# Side-chain substitutions in a nanobody against a C-GCAxxG-C-C family protein

A tyrosine, able both to pack with its ring and to hydrogen-bond through its hydroxyl, marked a largely helical, charge-rich site on the target, a C-GCAxxG-C-C family protein from Eubacteriales. All structures and effects on binding were computed, not measured.

Target sequence: MSVHGDEAHRLFYSGYNCAQSVACAFAGDLGLPVETVAQMISGFGAGVGRLREVCGCISGMTFVYGFLRGYGTPDDPQAKTATYAAIQTLADTFRQRSGSIVCKELLGLDTVEITPQSEARTPEYYEKRPCPELVRYAADILEEYLREVPSCNSKAL

Starting nanobody: QVQLQESGGGLVQPGGSLRLSCAASGRILPDAKMSWFRQAPGKEREFVAVAVLGTDITFYADSVQGRFTVSRDDAKNTVYLQMNSLKPEDTAVYYCAIRQFGRNFKPKEYWGQGTQVTVSA

This is the structural model for those sequences.
Amino acid sequence: MSVHGDEAHRLFYSGYNCAQSVACAFAGDLGLPVETVAQMISGFGAGVGRLREVCGCISGMTFVYGFLRGYGTPDDPQAKTATYAAIQTLADTFRQRSGSIVCKELLGLDTVEITPQSEARTPEYYEKRPCPELVRYAADILEEYLREVPSCNSKAL
Amino acid sequence: QVQLQESGGGLVQPGGSLRLSCAASGRILPDAKMSWFRQAPGKEREFVAVAVLGTDITFYADSVQGRFTVSRDDAKNTVYLQMNSLKPEDTAVYYCAIRQFGRNFKPKEYWGQGTQVTVSA
């Protein structure tokens, strides 16, 4: 387990959603206030706004990766390909252990009722969900990737 | 296999205190959740408290908040439940449980046999 993994785990138990937990664990690396990162990523929790689609762990890793190493110009197909390849690597690593990158599948939900009302953060909520462990794992994946895989742009990072 | 052994139950007067212990053996993951549940006669088993190993994170049921304290000795794989200001409604069999998610994030759950706590005049 890593420093970022431990922080993502702590953040989830503090009440942050999956996407916030992963992204905010890296707020220091981004040079941004935790509150700013949390606000920007907030809608990606619960599989994108409780739609139970893409897991917030994937969204969080993608957000952090994009800030640190992404491309900001529309006419750079090599940078675009490199970014997507990196995201596929992160998502595949996550999926290989977790079995999925889809929120409803990770939670074992047979059906999804689309409602914006969030669930209360009760002891029962935490007891039955793998999410604290998943956000730790996602942050561990991203930390190792950033350490072991050099940036295409080789900047201050 | 994980095995759990509760101890420390007994008879106590209202307003009294007891300390329950739960010793765990076997392969306990560093981030396992060690919980206390209780079941009164004729009622469903209910959550009491949880400690998340390797952290300072704890949660309590509303009915025990401020009266019960969970603590742990990670070196001994033991969790404690300090029960203060006991009331007759706290009378129940108290169970220790572990819930942990292995390398495949599949839940594994283990239960102790329970220890009786009786609060009566």
């Amino acid at each position: 387990m890593s420093v970022h993994g431990d922080e993502a785990h702590r953040l989830f138990y503090s009440g942050y959603n999956c996407a916030q937990s992963v992204a905010c664990a890296f707020a220091g690396d981004l040079g941004l206030p935790v509150e700013t990162v949390a606000q920007m990523i907030s809608g990606f929790g619960a599989g994108v706004g409780r739609l139970r689609e893409v897991c917030g762990c994937i969204s969080g890793m993608t957000f952090v990766y994009g800030f640190l190493r992404g491309y900001g110009t529309p006419d750079d197909p090599q940078a675009k390909t490199a970014t997507y390849a990196a995201i596929q690597t992160l998502a595949d690593t996550f999926r290989q252990r977790s079995g999925s990158i889809v929120c409803k599948e990770l939670l074992g939900l047979d059906t999804v009722e689309i409602t914006p009302q969030s669930e209360a953060r009760t002891p029962e909520y935490y007891e039955k969900r793998p999410c604290p462990e998943l956000v730790r794992y996602a942050a561990d994946i991203l930390e190792e990737y950033l350490r072991e895989v050099p940036s295409c742009n080789s900047k201050a990072l | 296999q994980v095995q759990l052994q509760e101890s420390g139950g007994g008879l106590v007067q209202p307003g009294g205190s007891l300390r329950l212990s739960c010793a765990a053996s076997g392969r306990i993951l560093p981030d396992a959740k060690m919980s206390w549940f209780r079941q009164a006669p004729g009622k469903e088993r209910e959550f009491v408290a949880v400690a998340v190993l390797g952290t300072d994170i704890t949660f309590y049921a509303d009915s025990v908040q401020g009266r019960f304290t969970v603590s742990r000795d990670d070196a001994k794989n033991t969790v404690y439940l300090q029960m203060n200001s006991l009331k007759p409604e706290d009378t129940a069999v108290y169970y220790c449980a572990i819930r942990q998610f292995g390398r495949n994030f599949k839940p594994k759950e283990y239960w102790g046999q329970g220890t009786q706590v009786t609060v009566s005049a």

Residues were numbered sequentially along each chain, not by an antibody scheme. Each trial modified the best design so far, called the template. The starting design had no reliably modelled binding orientation.

## Lysine 33 to isoleucine

For lysine 33 to isoleucine, in the binder's CDR1, the predicted verdict was impaired binding. A charged side chain became a branched hydrocarbon, but neither design docked convincingly, so contacts could not explain the result.

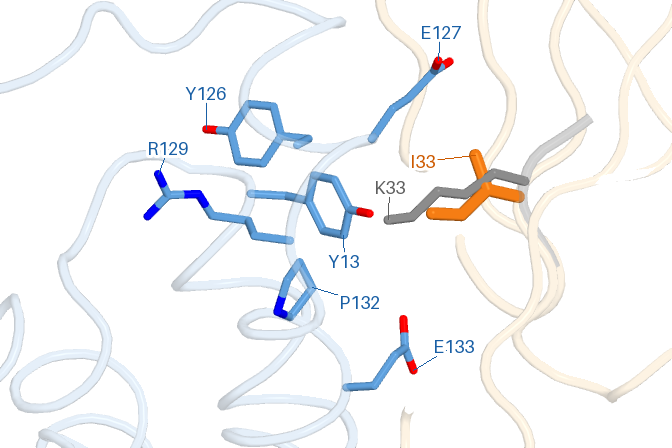
Lysine 33 to isoleucine near target Tyr13, Tyr126 and Glu133, with the old side chain gray, the new one orange and target residues blue. Only one of the repeated predictions is pictured each time, with dashes for its possible hydrogen bonds; the description keeps to bonds found in a majority of the models.

## Lysine 33 to asparagine

Changing lysine 33 to asparagine was predicted to make the binder less potent. Placement remained uncertain. Both replacements had removed length and positive charge, suggesting that one or both mattered.

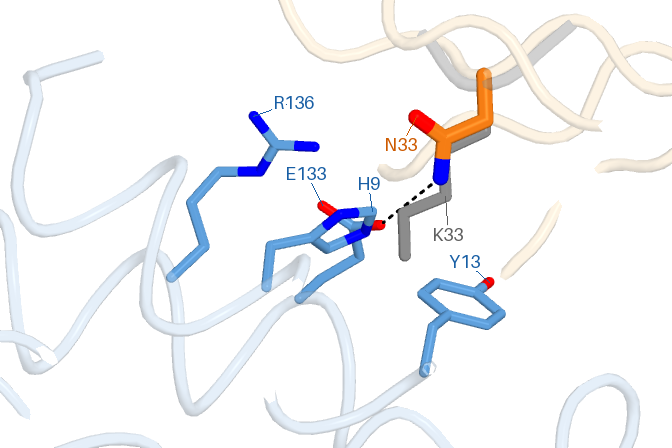
Lysine 33 to asparagine near target His9, Tyr13 and Glu133, with the old binder laid onto the new pose.

## Arginine 103 to lysine

Introducing arginine 103 to lysine in CDR3 left predicted affinity about the same. The substitution conserved charge, yielded no dependable complex and was not kept.

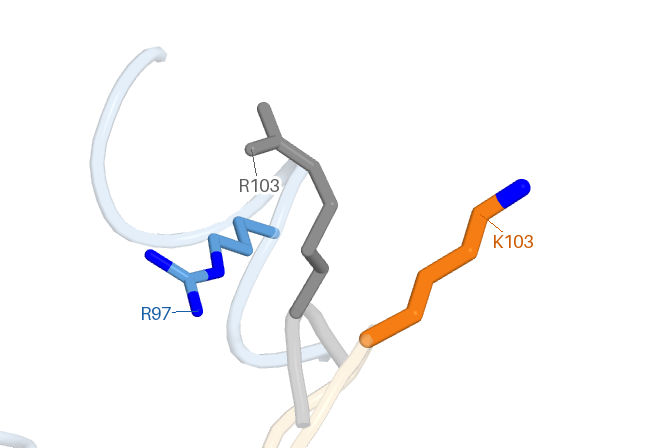
Arginine 103 to lysine beside target Arg97.

## Proline 30 to tyrosine

The binder with proline 30 to tyrosine, in CDR1, was predicted to outbind the template. A defined complex emerged, in which Tyr30 packed against target Met1 and Arg136 and hydrogen-bonded to the latter. Its reach and polar tip plausibly anchored the loop. This design became the template.

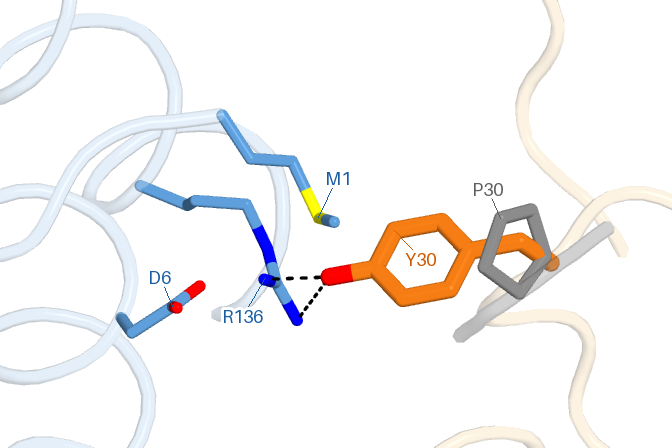
Proline 30 to tyrosine near target Met1, Asp6 and Arg136.

## Tyrosine 30 to glycine

The computed result for tyrosine 30 to glycine was a loss. Without the ring against target Met1 and Arg136, the orientation became uncertain again. The earlier gain therefore seemed to come from adding tyrosine rather than simply removing proline.

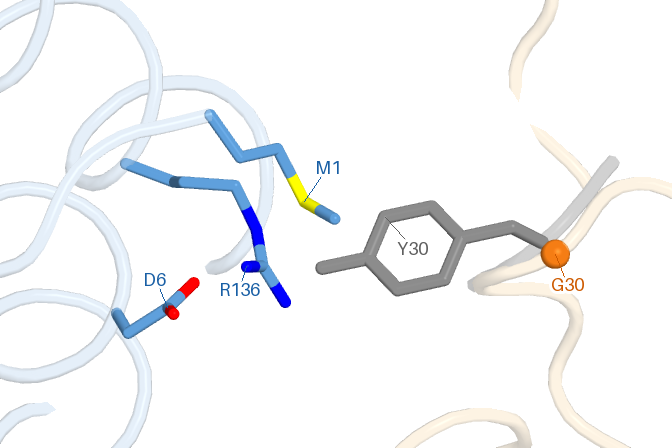
Tyrosine 30 to glycine near target Met1, Asp6 and Arg136.

## Phenylalanine 59 to arginine, phenylalanine 101 to tryptophan, glycine 102 to leucine and asparagine 104 to serine

For these substitutions, at position 59 in CDR2 and the rest in CDR3, the predicted verdict was a poorer binder. In the template, Phe59 lay against target Tyr13, Pro123 and Tyr126, and Phe101 against target Arg129, Pro130 and Glu133. Binder Gly102 and Asn104 only grazed the target around Arg97. The variant had no reliable placement, possibly because both packed rings were altered, but no single cause was isolated.

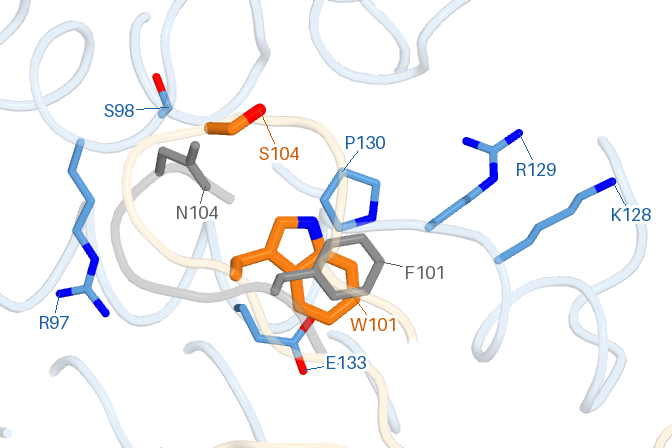
Phenylalanine 101 to tryptophan and asparagine 104 to serine near target Arg97, Pro130 and Glu133.

## Phenylalanine 105 to tryptophan

Changing phenylalanine 105 to tryptophan in CDR3 was expected to weaken binding. Phe105 had nestled among target Arg97, Ser98, Glu133, Leu134 and Tyr137, whereas the variant did not dock convincingly. The larger indole may not have fitted between these helical residues.

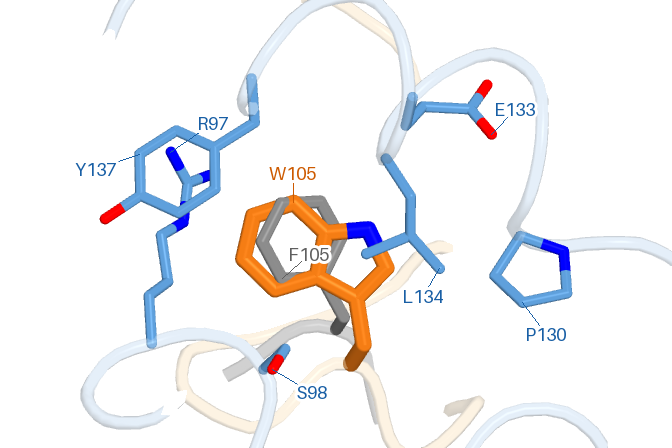
Phenylalanine 105 to tryptophan near target Arg97, Leu134 and Tyr137.

## Serine 35 to phenylalanine and glycine 102 to asparagine

Introducing serine 35 to phenylalanine in CDR1 with glycine 102 to asparagine in CDR3 lowered predicted affinity. The original residues had brushed target Glu127 and Arg97, respectively, and the variant lost its defined orientation. Added bulk at either position might have been responsible.

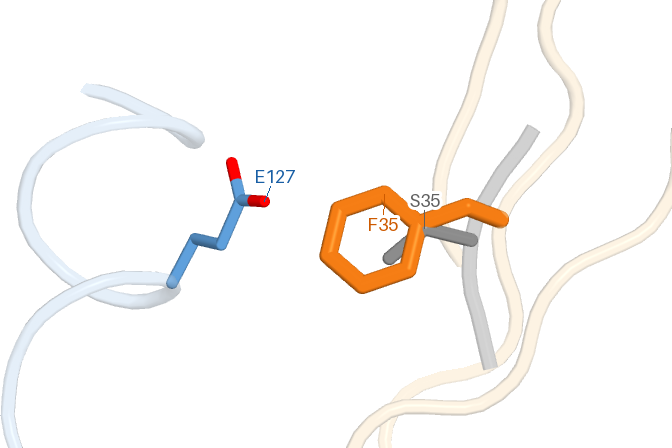
Serine 35 to phenylalanine beside target Glu127.

## Aspartate 31 to glycine

The binder with aspartate 31 to glycine, in CDR1, outperformed the template in the prediction. Asp31 had sat near the likewise negative target Glu133, so removing it probably relieved repulsion. Gly31 made only light contact with target His9 and Glu133. Binder Tyr30 gained packing against target His9, while binder Lys33 traded hydrogen bonds to the backbone of target Tyr126 and Arg129 for one to Tyr13. Gly31 was carried forward.

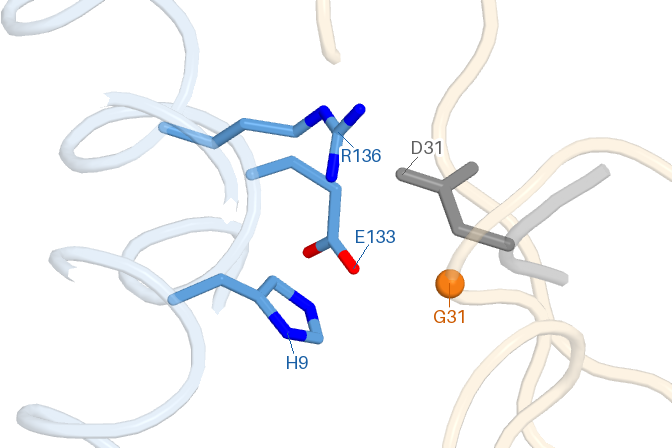
Aspartate 31 to glycine near target His9, Glu133 and Arg136.

## Phenylalanine 105 to methionine

The prediction for phenylalanine 105 to methionine was a loss. Met105 kept target Ser98 and Leu134 and reached Pro130, but no longer packed against Arg97, Glu133 or Tyr137. The backbone hydrogen bond to target Arg97 shifted from binder Arg103 to Asn104. Together with the tryptophan result, this suggested a preference for phenylalanine's size and flat shape.

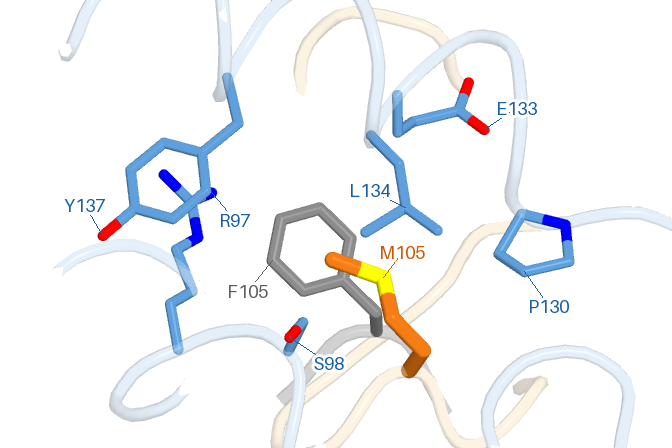
Phenylalanine 105 to methionine near target Ser98, Pro130 and Leu134.

## Threonine 55 to serine and glycine 102 to proline

For threonine 55 to serine in CDR2 with glycine 102 to proline in CDR3, the predicted verdict was greatly impaired binding. Their marginal contacts with target His9 and Arg97 disappeared, as did binder Tyr30's packing against target His9 and binder Lys33's hydrogen bond to target Tyr13. Proline may have distorted CDR3, although it was not tested alone.

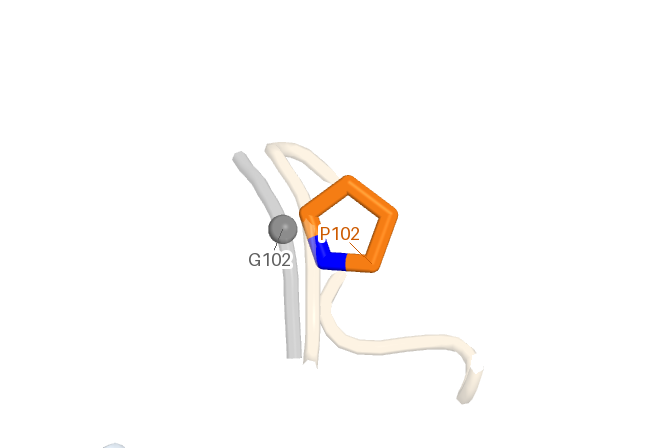
Glycine 102 to proline, with no target residue close enough to be drawn.

## Threonine 55 to serine, isoleucine 57 to tryptophan, phenylalanine 59 to tyrosine and glutamate 109 to serine

These substitutions, at position 109 in CDR3 and the rest in CDR2, were predicted to make the binder far more potent. Ile57 had packed only against target Tyr13, whereas Trp57 also covered Thr122, Pro123 and Tyr126. Binder Ser55 now rested on target Tyr13, and Tyr59 retained only target Pro123 from Phe59's contacts. Binder Ser109 made no persistent contact but removed a negative charge near target Glu127.

New packing also joined binder Tyr30 to target Asp6 and binder Val50 to target Pro123. Broader aromatic coverage and reduced repulsion were both plausible contributors, and the whole set entered the template.

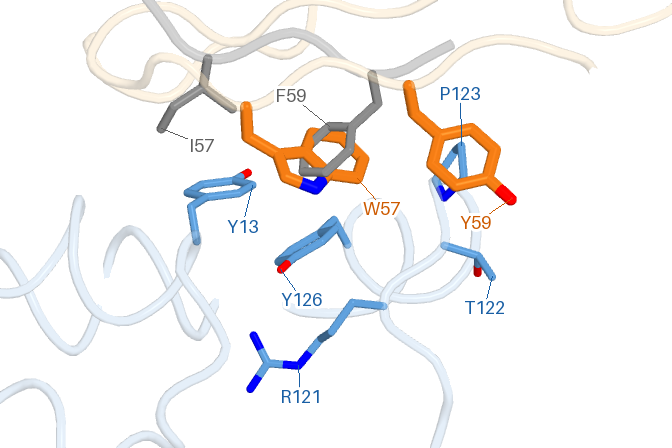
Isoleucine 57 to tryptophan and phenylalanine 59 to tyrosine near target Tyr13, Pro123 and Tyr126.

## Lysine 33 to arginine and tyrosine 59 to phenylalanine

Introducing lysine 33 to arginine with tyrosine 59 to phenylalanine raised predicted affinity. Lys33 had hydrogen-bonded to target Tyr13, packed against Tyr126 and Glu127, and formed a salt bridge with Glu133. Arg33 kept the salt bridge and instead hydrogen-bonded to the backbone of target Tyr126 and Arg129, a role suited to its guanidinium group. Position 59 stayed against target Pro123, making arginine the likelier, though unproven, contributor. Both substitutions were kept.

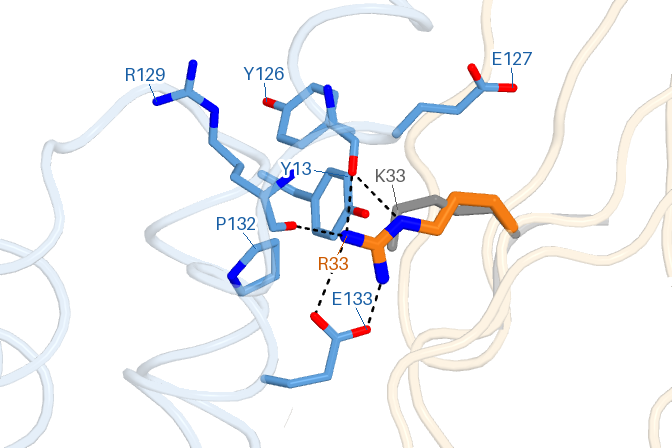
Lysine 33 to arginine near target Tyr126, Arg129 and Glu133.

## Tyrosine 30 to tryptophan and arginine 33 to tyrosine

The binder with tyrosine 30 to tryptophan and arginine 33 to tyrosine was predicted to fall far short of the template. Trp30 retained target Asp6 and Arg136 but exchanged His9 for Met1. Tyr33 packed against target Pro123, Tyr126 and Glu127 and hydrogen-bonded to the Pro123 backbone, giving up arginine's hydrogen bonds and salt bridge. Binder Ser55 lost target Tyr13, and Trp57 lost target Thr122 and Pro123. The missing charge and disturbed CDR2 packing may both have contributed.

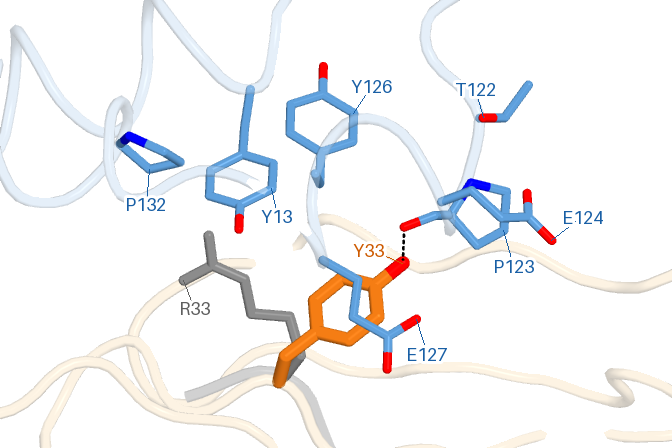
Arginine 33 to tyrosine near target Pro123, Tyr126 and Glu127.

## Arginine 33 to lysine and phenylalanine 101 to leucine

The computed result for arginine 33 to lysine with phenylalanine 101 to leucine was a loss. Lys33 preserved the salt bridge to target Glu133 and packed against Tyr126, but lacked the backbone hydrogen bonds. Leu101 kept target Pro130 and Glu133 but not Arg129. Binder Phe105 lost target Pro130, while the backbone of binder Gly54 gained a hydrogen bond to target His9. Either substitution could have accounted for the decline.

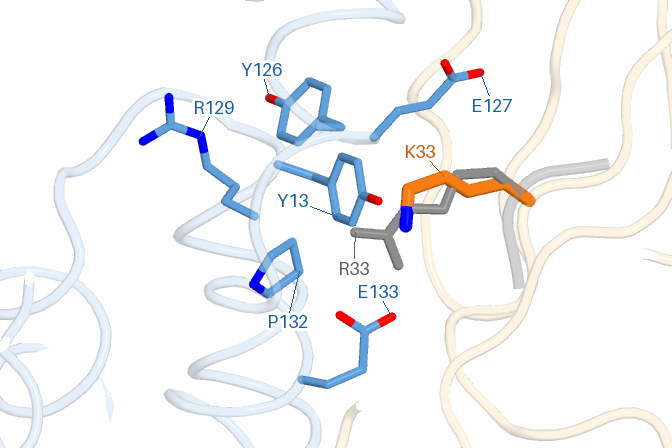
Arginine 33 to lysine near target Tyr126, Arg129 and Glu133.

## Tyrosine 30 to proline and tryptophan 57 to isoleucine

For tyrosine 30 to proline with tryptophan 57 to isoleucine, the predicted verdict was a much weaker binder. Pro30 touched only target Met1 in place of Asp6, His9 and Arg136, and Ile57 kept only target Tyr13. Binder Phe59 spread onto target Tyr13 and Tyr126, but binder Val50, Ser55 and Phe105 each lost packing. The smaller side chains apparently could not replace the rings, although their effects were not separated.

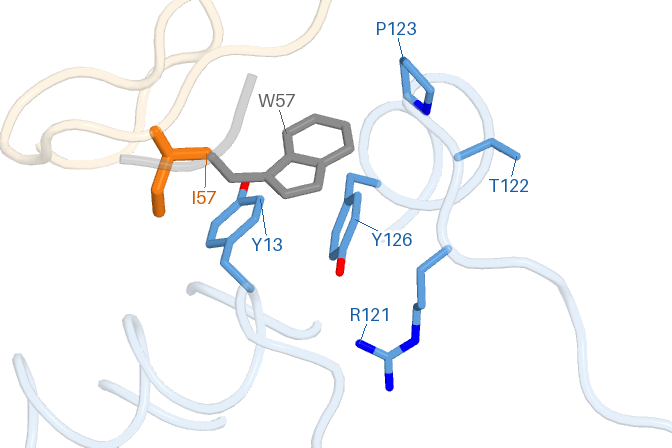
Tryptophan 57 to isoleucine near target Tyr13, Pro123 and Tyr126.

## The best design and the target's preferences

The best design came from lysine 33 to arginine with tyrosine 59 to phenylalanine. It differed from the start by Tyr30, Gly31, Arg33, Ser55, Trp57 and Ser109, and was predicted to bind far better, through a confidently modelled interface.

Final nanobody: QVQLQESGGGLVQPGGSLRLSCAASGRILYGARMSWFRQAPGKEREFVAVAVLGSDWTFYADSVQGRFTVSRDDAKNTVYLQMNSLKPEDTAVYYCAIRQFGRNFKPKSYWGQGTQVTVSA

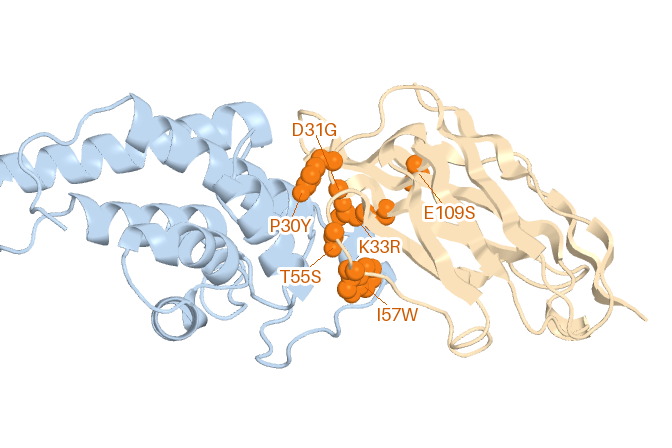
The final complex, with the target pale blue, the binder pale orange and side chains differing from the start as orange spheres.

The predictions favored aromatic side chains on separate target patches: binder Tyr30 against Asp6, His9 and Arg136; Trp57 across Tyr13, Thr122, Pro123 and Tyr126; Phe101 against Arg129, Pro130 and Glu133; and Phe105 among Arg97, Leu134 and Tyr137. Binder Phe47, Val50 and Phe59 added packing around target Pro123. Position 33 appeared to need a long, positive side chain, preferably arginine, to engage target Glu133 and nearby backbone.

The predictions argued against acidic residues near target Glu133 and, less certainly, Glu127. They also disfavored proline or glycine at binder position 30, uncharged residues at 33, and tryptophan or methionine at 105. Binder Gly102 seemed best left alone, although it was only ever replaced alongside other substitutions.